Computed Effects of Substitutions in an Antibody Fv Directed at Ribosomal Protein bS6

The target is the small ribosomal subunit protein bS6 from Tremblaya princeps, with the sequence: MTYYDIAYIVDPRSQDPASLESDITRHVTACGGVVHGLENWGVTVLAYPVNGATRAVRCQAGIECHSRALSSIRRTLAHSALRHLVMKRRRNITDALLLALRAGAEGNSPRRRK
The starting binder is an antibody Fv, with each chain numbered sequentially as shown: VH: QVQLVQSGAEVKKPGSSVKVSCKASGYTSDKDGDNWVRQAPGQGLEWMGRIIPKYDSTDYNGKFKGRVTITADKSTSTAYMELSSLRSEDTAVYYCARGINYNSYFEYWGQGTLVTVSS VL: DIVMTQTPLSLPVTPGEPASISCRSSKSVLDVFGALELYWYLQKPGQSPQLLIYQATERYSGVPDRFSGSGSGTDFTLKISRVEAEDVGVYYCAQGLELPFTFGGGTKVEIK

Modelled complex:
């Protein structure tokens, strides 16, 4: 079991944040994992439009699961979230929730994916 | 709406400690950060640290080298900042400031508490 | 630490004229959610700071529309379209991306 911190943004016009939290919880618990926290940080203005959205709901999930469960969660977020980032954590979610705002702990420079 | 009311001004000797309180009224949440910011006379703003009560999680500015302790009492909606080993350069107005729902910007500020450190 | 650099340090203005304040961060303030963690505060004489702008461009509730924020990357601007007497004070930019949270050195706006 490994700790993961997942930051993701949701367009509330096309995806209910609560439904996505439920989907994440279902995948985690189905594989014997633990959901340590689910946080809704409210609406934010995006610096750049993402898939046509200029505003999104900021969401964070702290989970403990096997890597197999993580694959299901990544697929769900790729389908339903505007963006997501999965960060492997050495410690539990309590510390990790605050690190999502500190993207600098993993580097502040944008990375492009090809 | 939230109001933040701080304890009154203090005069302290070098080497002593000060503990400033900040009582919140109105709607509050344990997801709100209790931040402390100081301002020396004629100078700018300096973030000292914060506590997020939901997780009992504290973060401190390393410039203070462990002289700062921030606590919160949920039952009284009161946060505290204690600064130890006071020096004359610690003479400043100390503000509590609240970031709502994990935000790192401060929507509400206390009135400020002047702490004067002199012999 | 992220260093926040404001210019000018002092800005004498005539009422009714525009004002512009620059803030530059030593690194990008874009967070993992895609939001800019750059804020503007005003400290009027004898008062506590008050929030004007959050996330680089968003006016806080109750802030007049003569205030606007803009910028991207590391270069940010606060504009006042027509300065009023009540706008005097010290303006601070701030970043909320990384601990420790840091402020710019301030820009004193005063009536000349």
């Amino acid at each position: 079991m490994t700790y993961y911190d997942i930051a993701y943004i949701v367009d509330p016009r096309s995806q209910d944040p609560a439904s996505l939290e439920s989907d994440i919880t279902r995948h985690v618990t189905a594989c014997g994992g633990v959901v340590h926290g689910l946080e809704n940080w409210g609406v934010t203005v995006l610096a750049y439009p993402v898939n046509g959205a200029t505003r999104a709901v900021r969401c964070q999930a702290g989970i403990e699961c096997h890597s197999r469960a993580l694959s299901s969660i990544r697929r769900t977020l790729a389908h339903s979230a505007l963006r997501h980032l999965v960060m492997k954590r050495r410690r539990n979610i309590t510390d990790a929730l605050l690190l999502a705002l500190r993207a600098g702990a993993e580097g502040n420079s944008p990375r492009r994916r090809k | 709406q939230v109001q933040l009311v701080q304890s009154g001004a203090e005069v302290k000797k070098p080497g002593s400690s000060v503990k400033v309180s900040c009582k919140a009224s109105g709607y509050t949440s344990d997801k709100d950060g209790d931040n402390w910011v100081r301002q020396a006379p004629g100078q700018g703003l300096e973030w000292m640290g914060r506590i997020i009560p939901k997780y009992d999680s504290t973060d401190y500015n390393g410039k203070f080298k462990g002289r700062v302790t921030i606590t919160a009492d949920k039952s009284t909606s009161t946060a505290y900042m204690e600064l130890s080993s006071l020096r004359s350069e610690d003479t400043a107005v100390y503000y509590c400031a609240r970031g709502i729902n994990y935000n790192s910007y401060f929507e509400y500020w206390g009135q400020g508490t002047l702490v004067t450190v002199s012999s | 630490d992220i260093v926040m650099t404001q210019t000018p340090l002092s800005l004498p203005v005539t009422p009714g004229e525009p004002a512009s304040i620059s803030c530059r961060s030593s690194k990008s303030v874009l967070d993992v959610f895609g939001a800019l963690e750059l804020y503007w505060y005003l400290q009027k004489p004898g008062q506590s700071p008050q929030l004007l702008i959050y996330q680089a461009t968003e006016r806080y509730s109750g802030v007049p529309d003569r205030f606007s924020g803009s910028g991207s990357g590391t270069d940010f601007t606060l504009k006042i379209s027509r300065v009023e007497a009540e706008d005097v004070g010290v303006y601070y930019c701030a970043q909320g991306l990384e601990l420790p949270f840091t402020f710019g050195g301030g820009t004193k706006v005063e009536i000349k």
All structures and outcomes described here are computed, not measured, and experiments could give a different picture.

The first candidate carries heavy-chain p.Arg50Ile, in CDR-H2. Assuming the binder acquires this substitution, the complex with the target is predicted to be more stable, and the candidate becomes the current lead. Arg50 only grazes target Leu98, and Ile50 only grazes target Arg102. The modelled pose shifts: heavy-chain Tyr102, through its backbone, and Ser104 gain hydrogen bonds to target Arg102, while heavy-chain Asp59 loses its salt bridge there. One inference is that removing a positive charge with no acidic partner helps.

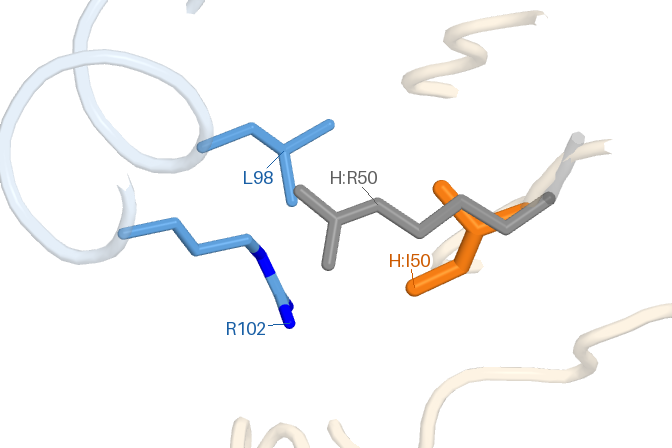
Close-up of heavy-chain p.Arg50Ile, with the old side chain in gray, the new one in orange, and target Leu98 and Arg102 in blue. Throughout, dashed lines are the polar contacts of just the one model drawn; the text counts only contacts that most of the models share.

The next candidate combines heavy-chain p.Lys31Tyr (CDR-H1) with light-chain p.Glu37Arg (CDR-L1) and p.Leu99Phe (CDR-L3). The thing to know about this set is that it is predicted to weaken the interaction with the target by a large margin, so the current lead stands. Light-chain Glu37 forms a salt bridge with target Arg58; Arg37 instead places like charge beside it. Tyr31 packs against target Glu39, and Phe99 moves from target Leu99 to target Leu101. Charge repulsion at position 37 is a plausible contributor, though the three effects cannot be separated.

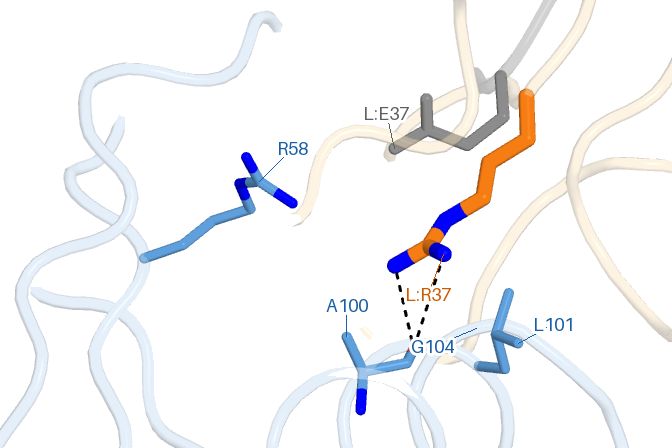
Close-up of light-chain p.Glu37Arg with target Arg58, Ala100, Leu101 and Gly104.

Heavy-chain p.Ser104Lys, in CDR-H3, is tested alone. Its likely effect is that binding gets weaker, according to the model, and the current lead is kept. Ser104 hydrogen-bonds to target Arg102. Lys104 gives that up, packs against target Leu101 and brings its positive charge near target Arg58. The pose shifts, and a new salt bridge between heavy-chain Lys31 and target Glu39 does not make up the difference. Repulsion between like charges probably contributes.

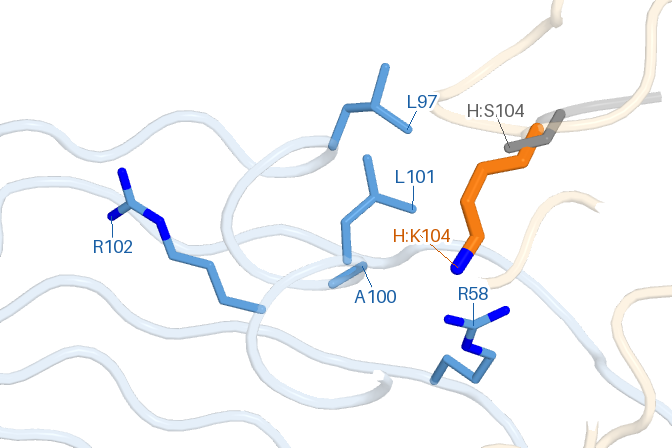
Close-up of heavy-chain p.Ser104Lys with target Arg58, Leu97, Ala100, Leu101 and Arg102.

Light-chain p.Glu58Asp, in CDR-L2, keeps the negative charge but shortens the side chain. Assuming the binder acquires it, the complex with the target is predicted to be far less stable, and the current lead remains. Glu58 packs on target Val45 and forms a salt bridge with target Arg55. The model does not place the Asp58 variant reliably, so its contacts cannot be read. The shorter side chain may not serve both neighbors.

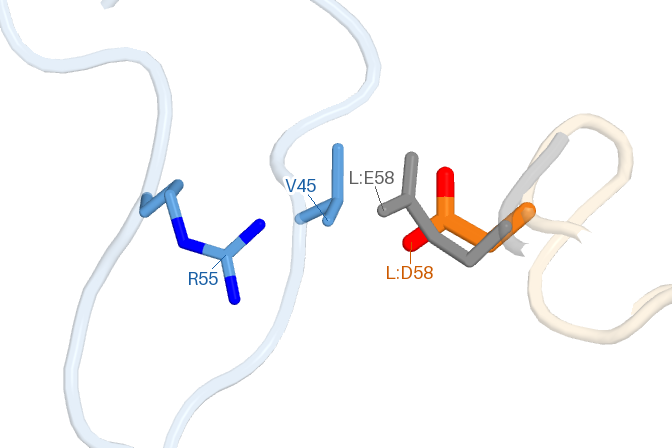
Close-up of light-chain p.Glu58Asp with target Val45 and Arg55.

Another candidate joins heavy-chain p.Tyr102Phe (CDR-H3) to light-chain p.Val32Thr (CDR-L1) and p.Gln55Ser (CDR-L2). The thing to know about this combination is that it is predicted to weaken the interaction with the target, leaving the current lead in place. Phe102 still packs on target Glu39 and Trp41, but without a hydroxyl it loses the hydrogen bond to Glu39. Thr32 gains a hydrogen bond to the backbone of target Ala103, whereas Ser55 loses the one Gln55 makes to target Thr44. The lost polar contacts may matter, but no single substitution can be blamed.

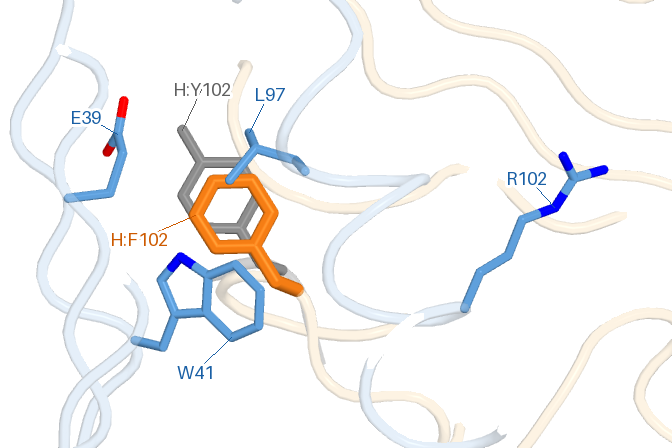
Close-up of heavy-chain p.Tyr102Phe with target Glu39, Trp41, Leu97 and Arg102.

Heavy-chain p.Tyr55Asn (CDR-H2) is then combined with light-chain p.Phe33Leu (CDR-L1) and p.Glu58Val (CDR-L2). The likely effect of the three is that binding gets much weaker, by the model's estimate, and the current lead holds. Tyr55 hydrogen-bonds to target Glu39 and packs on Glu39 and Thr94; Asn55 only touches Thr94 lightly. Leu33 keeps most of the packing of Phe33 but loses target Leu101. Val58 still packs on target Val45 but, being uncharged, cannot pair with target Arg55. Lost charge pairing and aromatic surface may both contribute.

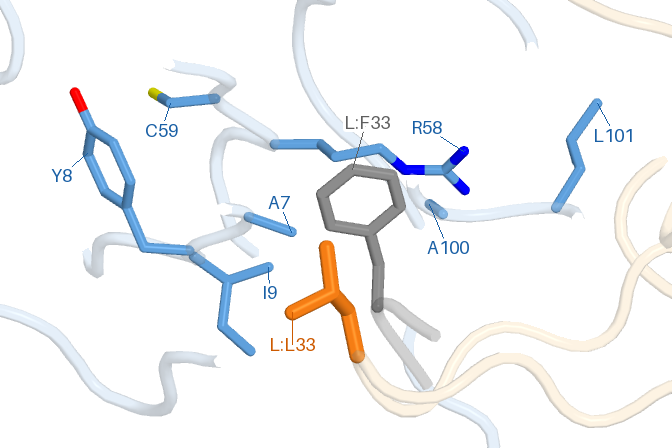
Close-up of light-chain p.Phe33Leu with target Ala7, Tyr8, Ile9, Arg58, Cys59, Ala100 and Leu101.

Light-chain p.Gly34Met is a single substitution in CDR-L1. Assuming the binder acquires it, the complex with the target is predicted to be more stable, and this candidate becomes the current lead. Gly34 offers only a backbone-to-backbone hydrogen bond with target Ala47. Met34 keeps that bond and adds packing on target Tyr48 and Arg83, at the cost of light-chain Glu98 packing on target Ala103. The added nonpolar surface is a reasonable explanation.

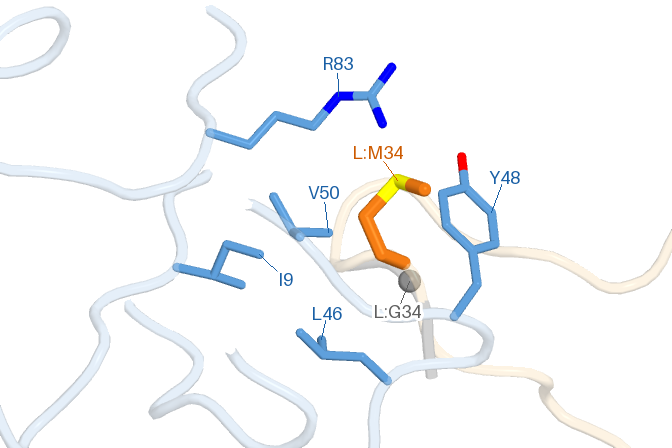
Close-up of light-chain p.Gly34Met with target Ile9, Leu46, Tyr48, Val50 and Arg83.

Heavy-chain p.Ser104Trp returns to CDR-H3. The thing to know about it is that it is predicted to leave the interaction with the target about as strong as before, so the current lead is unchanged. Trp104 loses the hydrogen bond to target Arg102 but packs on target Trp41 and Leu101. In the shifted pose, light-chain Asp31 and Glu37 no longer pack on Arg102. The new aromatic packing may roughly offset these losses.

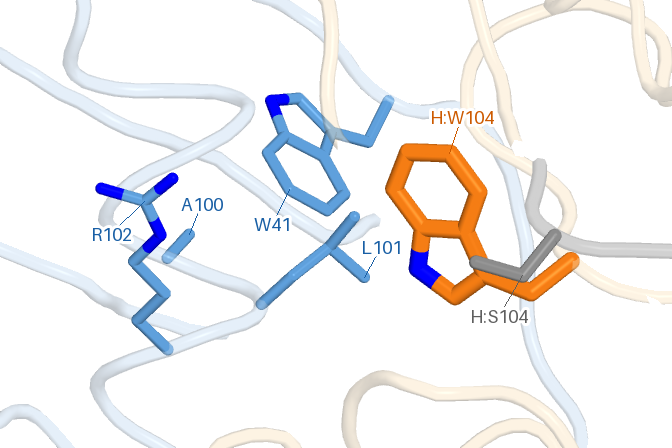
Close-up of heavy-chain p.Ser104Trp with target Trp41, Ala100, Leu101 and Arg102.

A further candidate carries three heavy-chain substitutions: p.Lys54Thr and p.Tyr55Ser in CDR-H2, and p.Tyr102Asp in CDR-H3. Their likely combined effect is that binding gets much weaker in the model, and the current lead is retained. Lys54 forms a salt bridge with target Glu39, and both tyrosines hydrogen-bond to that same residue. Thr54 makes no lasting contact, and Ser55 only brushes target Asp95. Asp102 pairs with target Arg58 but gives up packing on Glu39 and Trp41. Leaving Glu39 without its partners is a likely, though shared, cause.

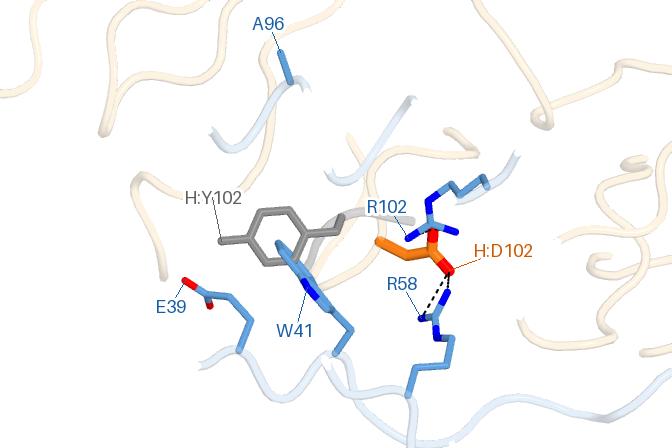
Close-up of heavy-chain p.Tyr102Asp with target Glu39, Trp41, Arg58, Ala96 and Arg102.

Light-chain p.Met34Asp revisits CDR-L1. Assuming the binder acquires it, the complex with the target is predicted to be far less stable, and the current lead stays. Asp34 retains the backbone bond with target Ala47 and the packing on Tyr48, and it gains a hydrogen bond to Tyr48 and a salt bridge with Arg83. These contacts look favorable and do not explain the result.

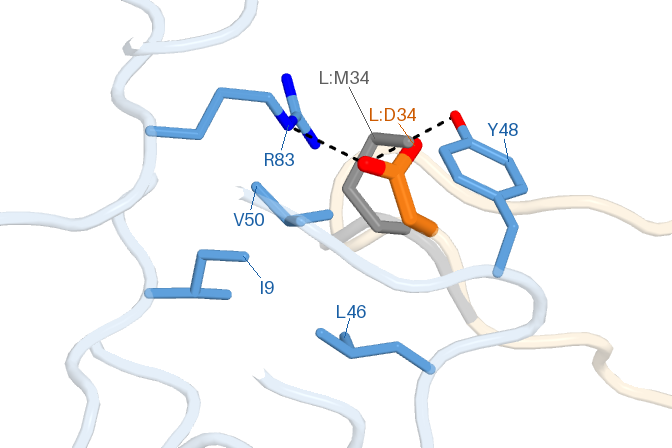
Close-up of light-chain p.Met34Asp with target Ile9, Leu46, Tyr48, Val50 and Arg83.

Next come heavy-chain p.Thr58Tyr (CDR-H2) and p.Ile100Val (CDR-H3), with light-chain p.Phe101Tyr (CDR-L3). The thing to know about this trio is that it is predicted to strengthen the interaction with the target, and the candidate becomes the current lead. Thr58 scarcely meets target Arg113. Tyr58 packs on target Arg111, Arg112 and Arg113 and has a backbone-to-backbone hydrogen bond with Arg111. Heavy-chain Asp56, Tyr60 and Ile70 also gain contacts with Arg113. Val100 makes no lasting contact, and Tyr101 only skims target Arg102. The larger aromatic surface at position 58 is the likeliest contributor, but the substitutions are not tested apart.

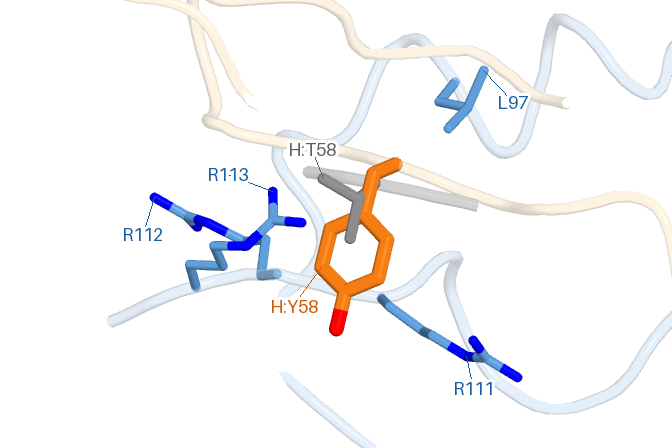
Close-up of heavy-chain p.Thr58Tyr with target Leu97, Arg111, Arg112 and Arg113.

Heavy-chain p.Ile52Thr and p.Tyr55Ser, both in CDR-H2, are paired with light-chain p.Leu97Trp in CDR-L3. The likely effect is that binding gets weaker, as modelled, and the current lead is kept. Thr52 gains packing on target Leu99. Ser55 hydrogen-bonds to the backbone of target Asp95 but loses the contacts of Tyr55 with Glu39 and Thr94. Trp97 has only slight contact with target Leu101 and Arg102, where Leu97 packs on Arg102 and Ala103. The smaller, non-aromatic Ser55 may be part of the reason.

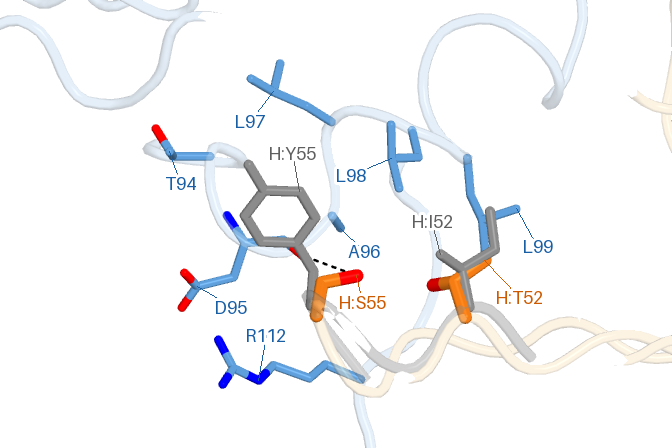
Close-up of heavy-chain p.Tyr55Ser and p.Ile52Thr with target Thr94, Asp95, Ala96, Leu97, Leu98, Leu99 and Arg112.

Heavy-chain p.Tyr55Gly (CDR-H2) is joined by light-chain p.Leu30Phe and p.Ala35Gly (both CDR-L1). Assuming the binder acquires all three, the complex with the target is predicted to be far less stable, and the current lead remains. Tyr55 contacts target Glu39, Thr94, Asp95 and Arg112, and Ala35 packs on target Thr44. Because the variant's modelled position is unreliable, its new contacts cannot be described. Gly55 has no side chain to replace the tyrosine's, which may contribute.

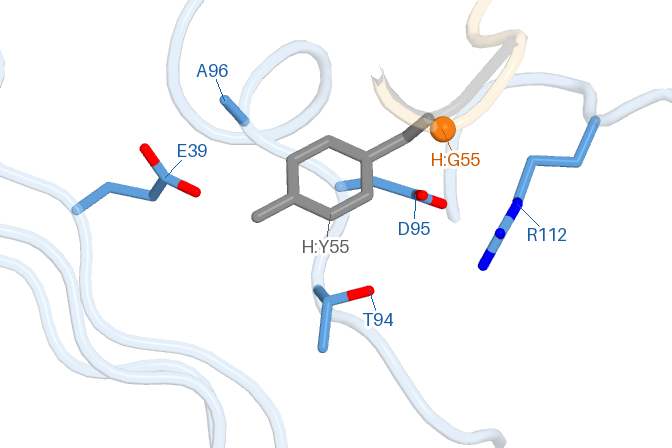
Close-up of heavy-chain p.Tyr55Gly, laid onto the earlier design's pose, with target Glu39, Thr94, Asp95, Ala96 and Arg112.

Three CDR-H2 substitutions in the heavy chain are taken together: p.Ile50Arg, p.Ser57Ala and p.Tyr58Thr. The thing to know about them is that they are predicted to weaken the interaction with the target greatly, so the current lead stands. Thr58 loses every contact Tyr58 makes with target Arg111, Arg112 and Arg113, and the nearby contacts of Asp56, Tyr60 and Ile70 with Arg113 disappear too. Neither Arg50 nor Ala57 makes a lasting contact. Loss of the aromatic ring is a plausible cause, but it is not isolated.

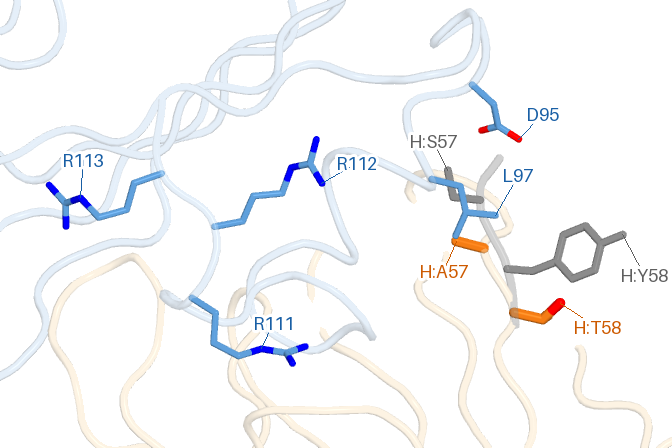
Close-up of heavy-chain p.Tyr58Thr and p.Ser57Ala with target Asp95, Leu97, Arg111, Arg112 and Arg113.

The best design overall is therefore the candidate that introduced heavy-chain p.Thr58Tyr and p.Ile100Val with light-chain p.Phe101Tyr, on top of heavy-chain p.Arg50Ile and light-chain p.Gly34Met. It is predicted to bind far better than the starting antibody, and its sequence is: VH: QVQLVQSGAEVKKPGSSVKVSCKASGYTSDKDGDNWVRQAPGQGLEWMGIIIPKYDSYDYNGKFKGRVTITADKSTSTAYMELSSLRSEDTAVYYCARGVNYNSYFEYWGQGTLVTVSS VL: DIVMTQTPLSLPVTPGEPASISCRSSKSVLDVFMALELYWYLQKPGQSPQLLIYQATERYSGVPDRFSGSGSGTDFTLKISRVEAEDVGVYYCAQGLELPYTFGGGTKVEIK

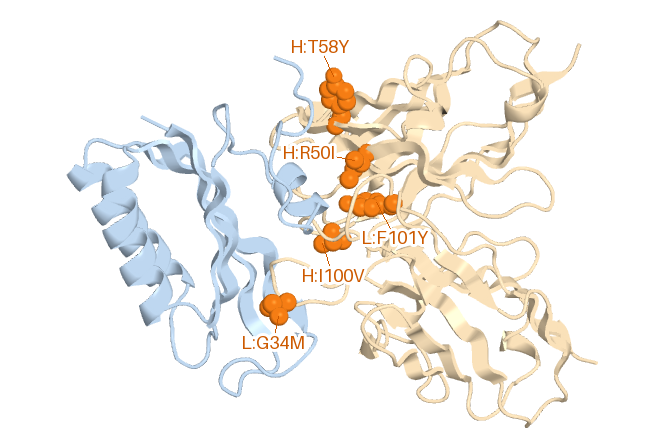
The whole final complex, with the target in pale blue, the binder in pale orange, and the side chains that differ from the start as orange spheres.

For this target, the predictions favor matching charge and keeping large side chains where they already pack. Around target Glu39, they favor heavy-chain Lys54, Tyr55 and Tyr102; every candidate that changes Tyr55 or Tyr102 ranks lower, though always with other substitutions present. Toward target Arg55, light-chain Glu58 is favored, and even Asp alone does much worse. Acidic light-chain Asp31 and Glu37 suit target Arg102. Added positive charge near target Arg58 is best avoided: Lys104 alone is worse, and Arg37 appears in a much weaker combination. Heavy-chain position 104 accepts Ser or Trp about equally. Light-chain position 34 favors Met over Gly and strongly disfavors Asp, despite Asp's apparently good contacts. Heavy-chain position 50 favors Ile over Arg. At heavy-chain position 58, a tyrosine against target Arg111 to Arg113 appears valuable and Thr a poor substitute, with some doubt because both changes there came in groups.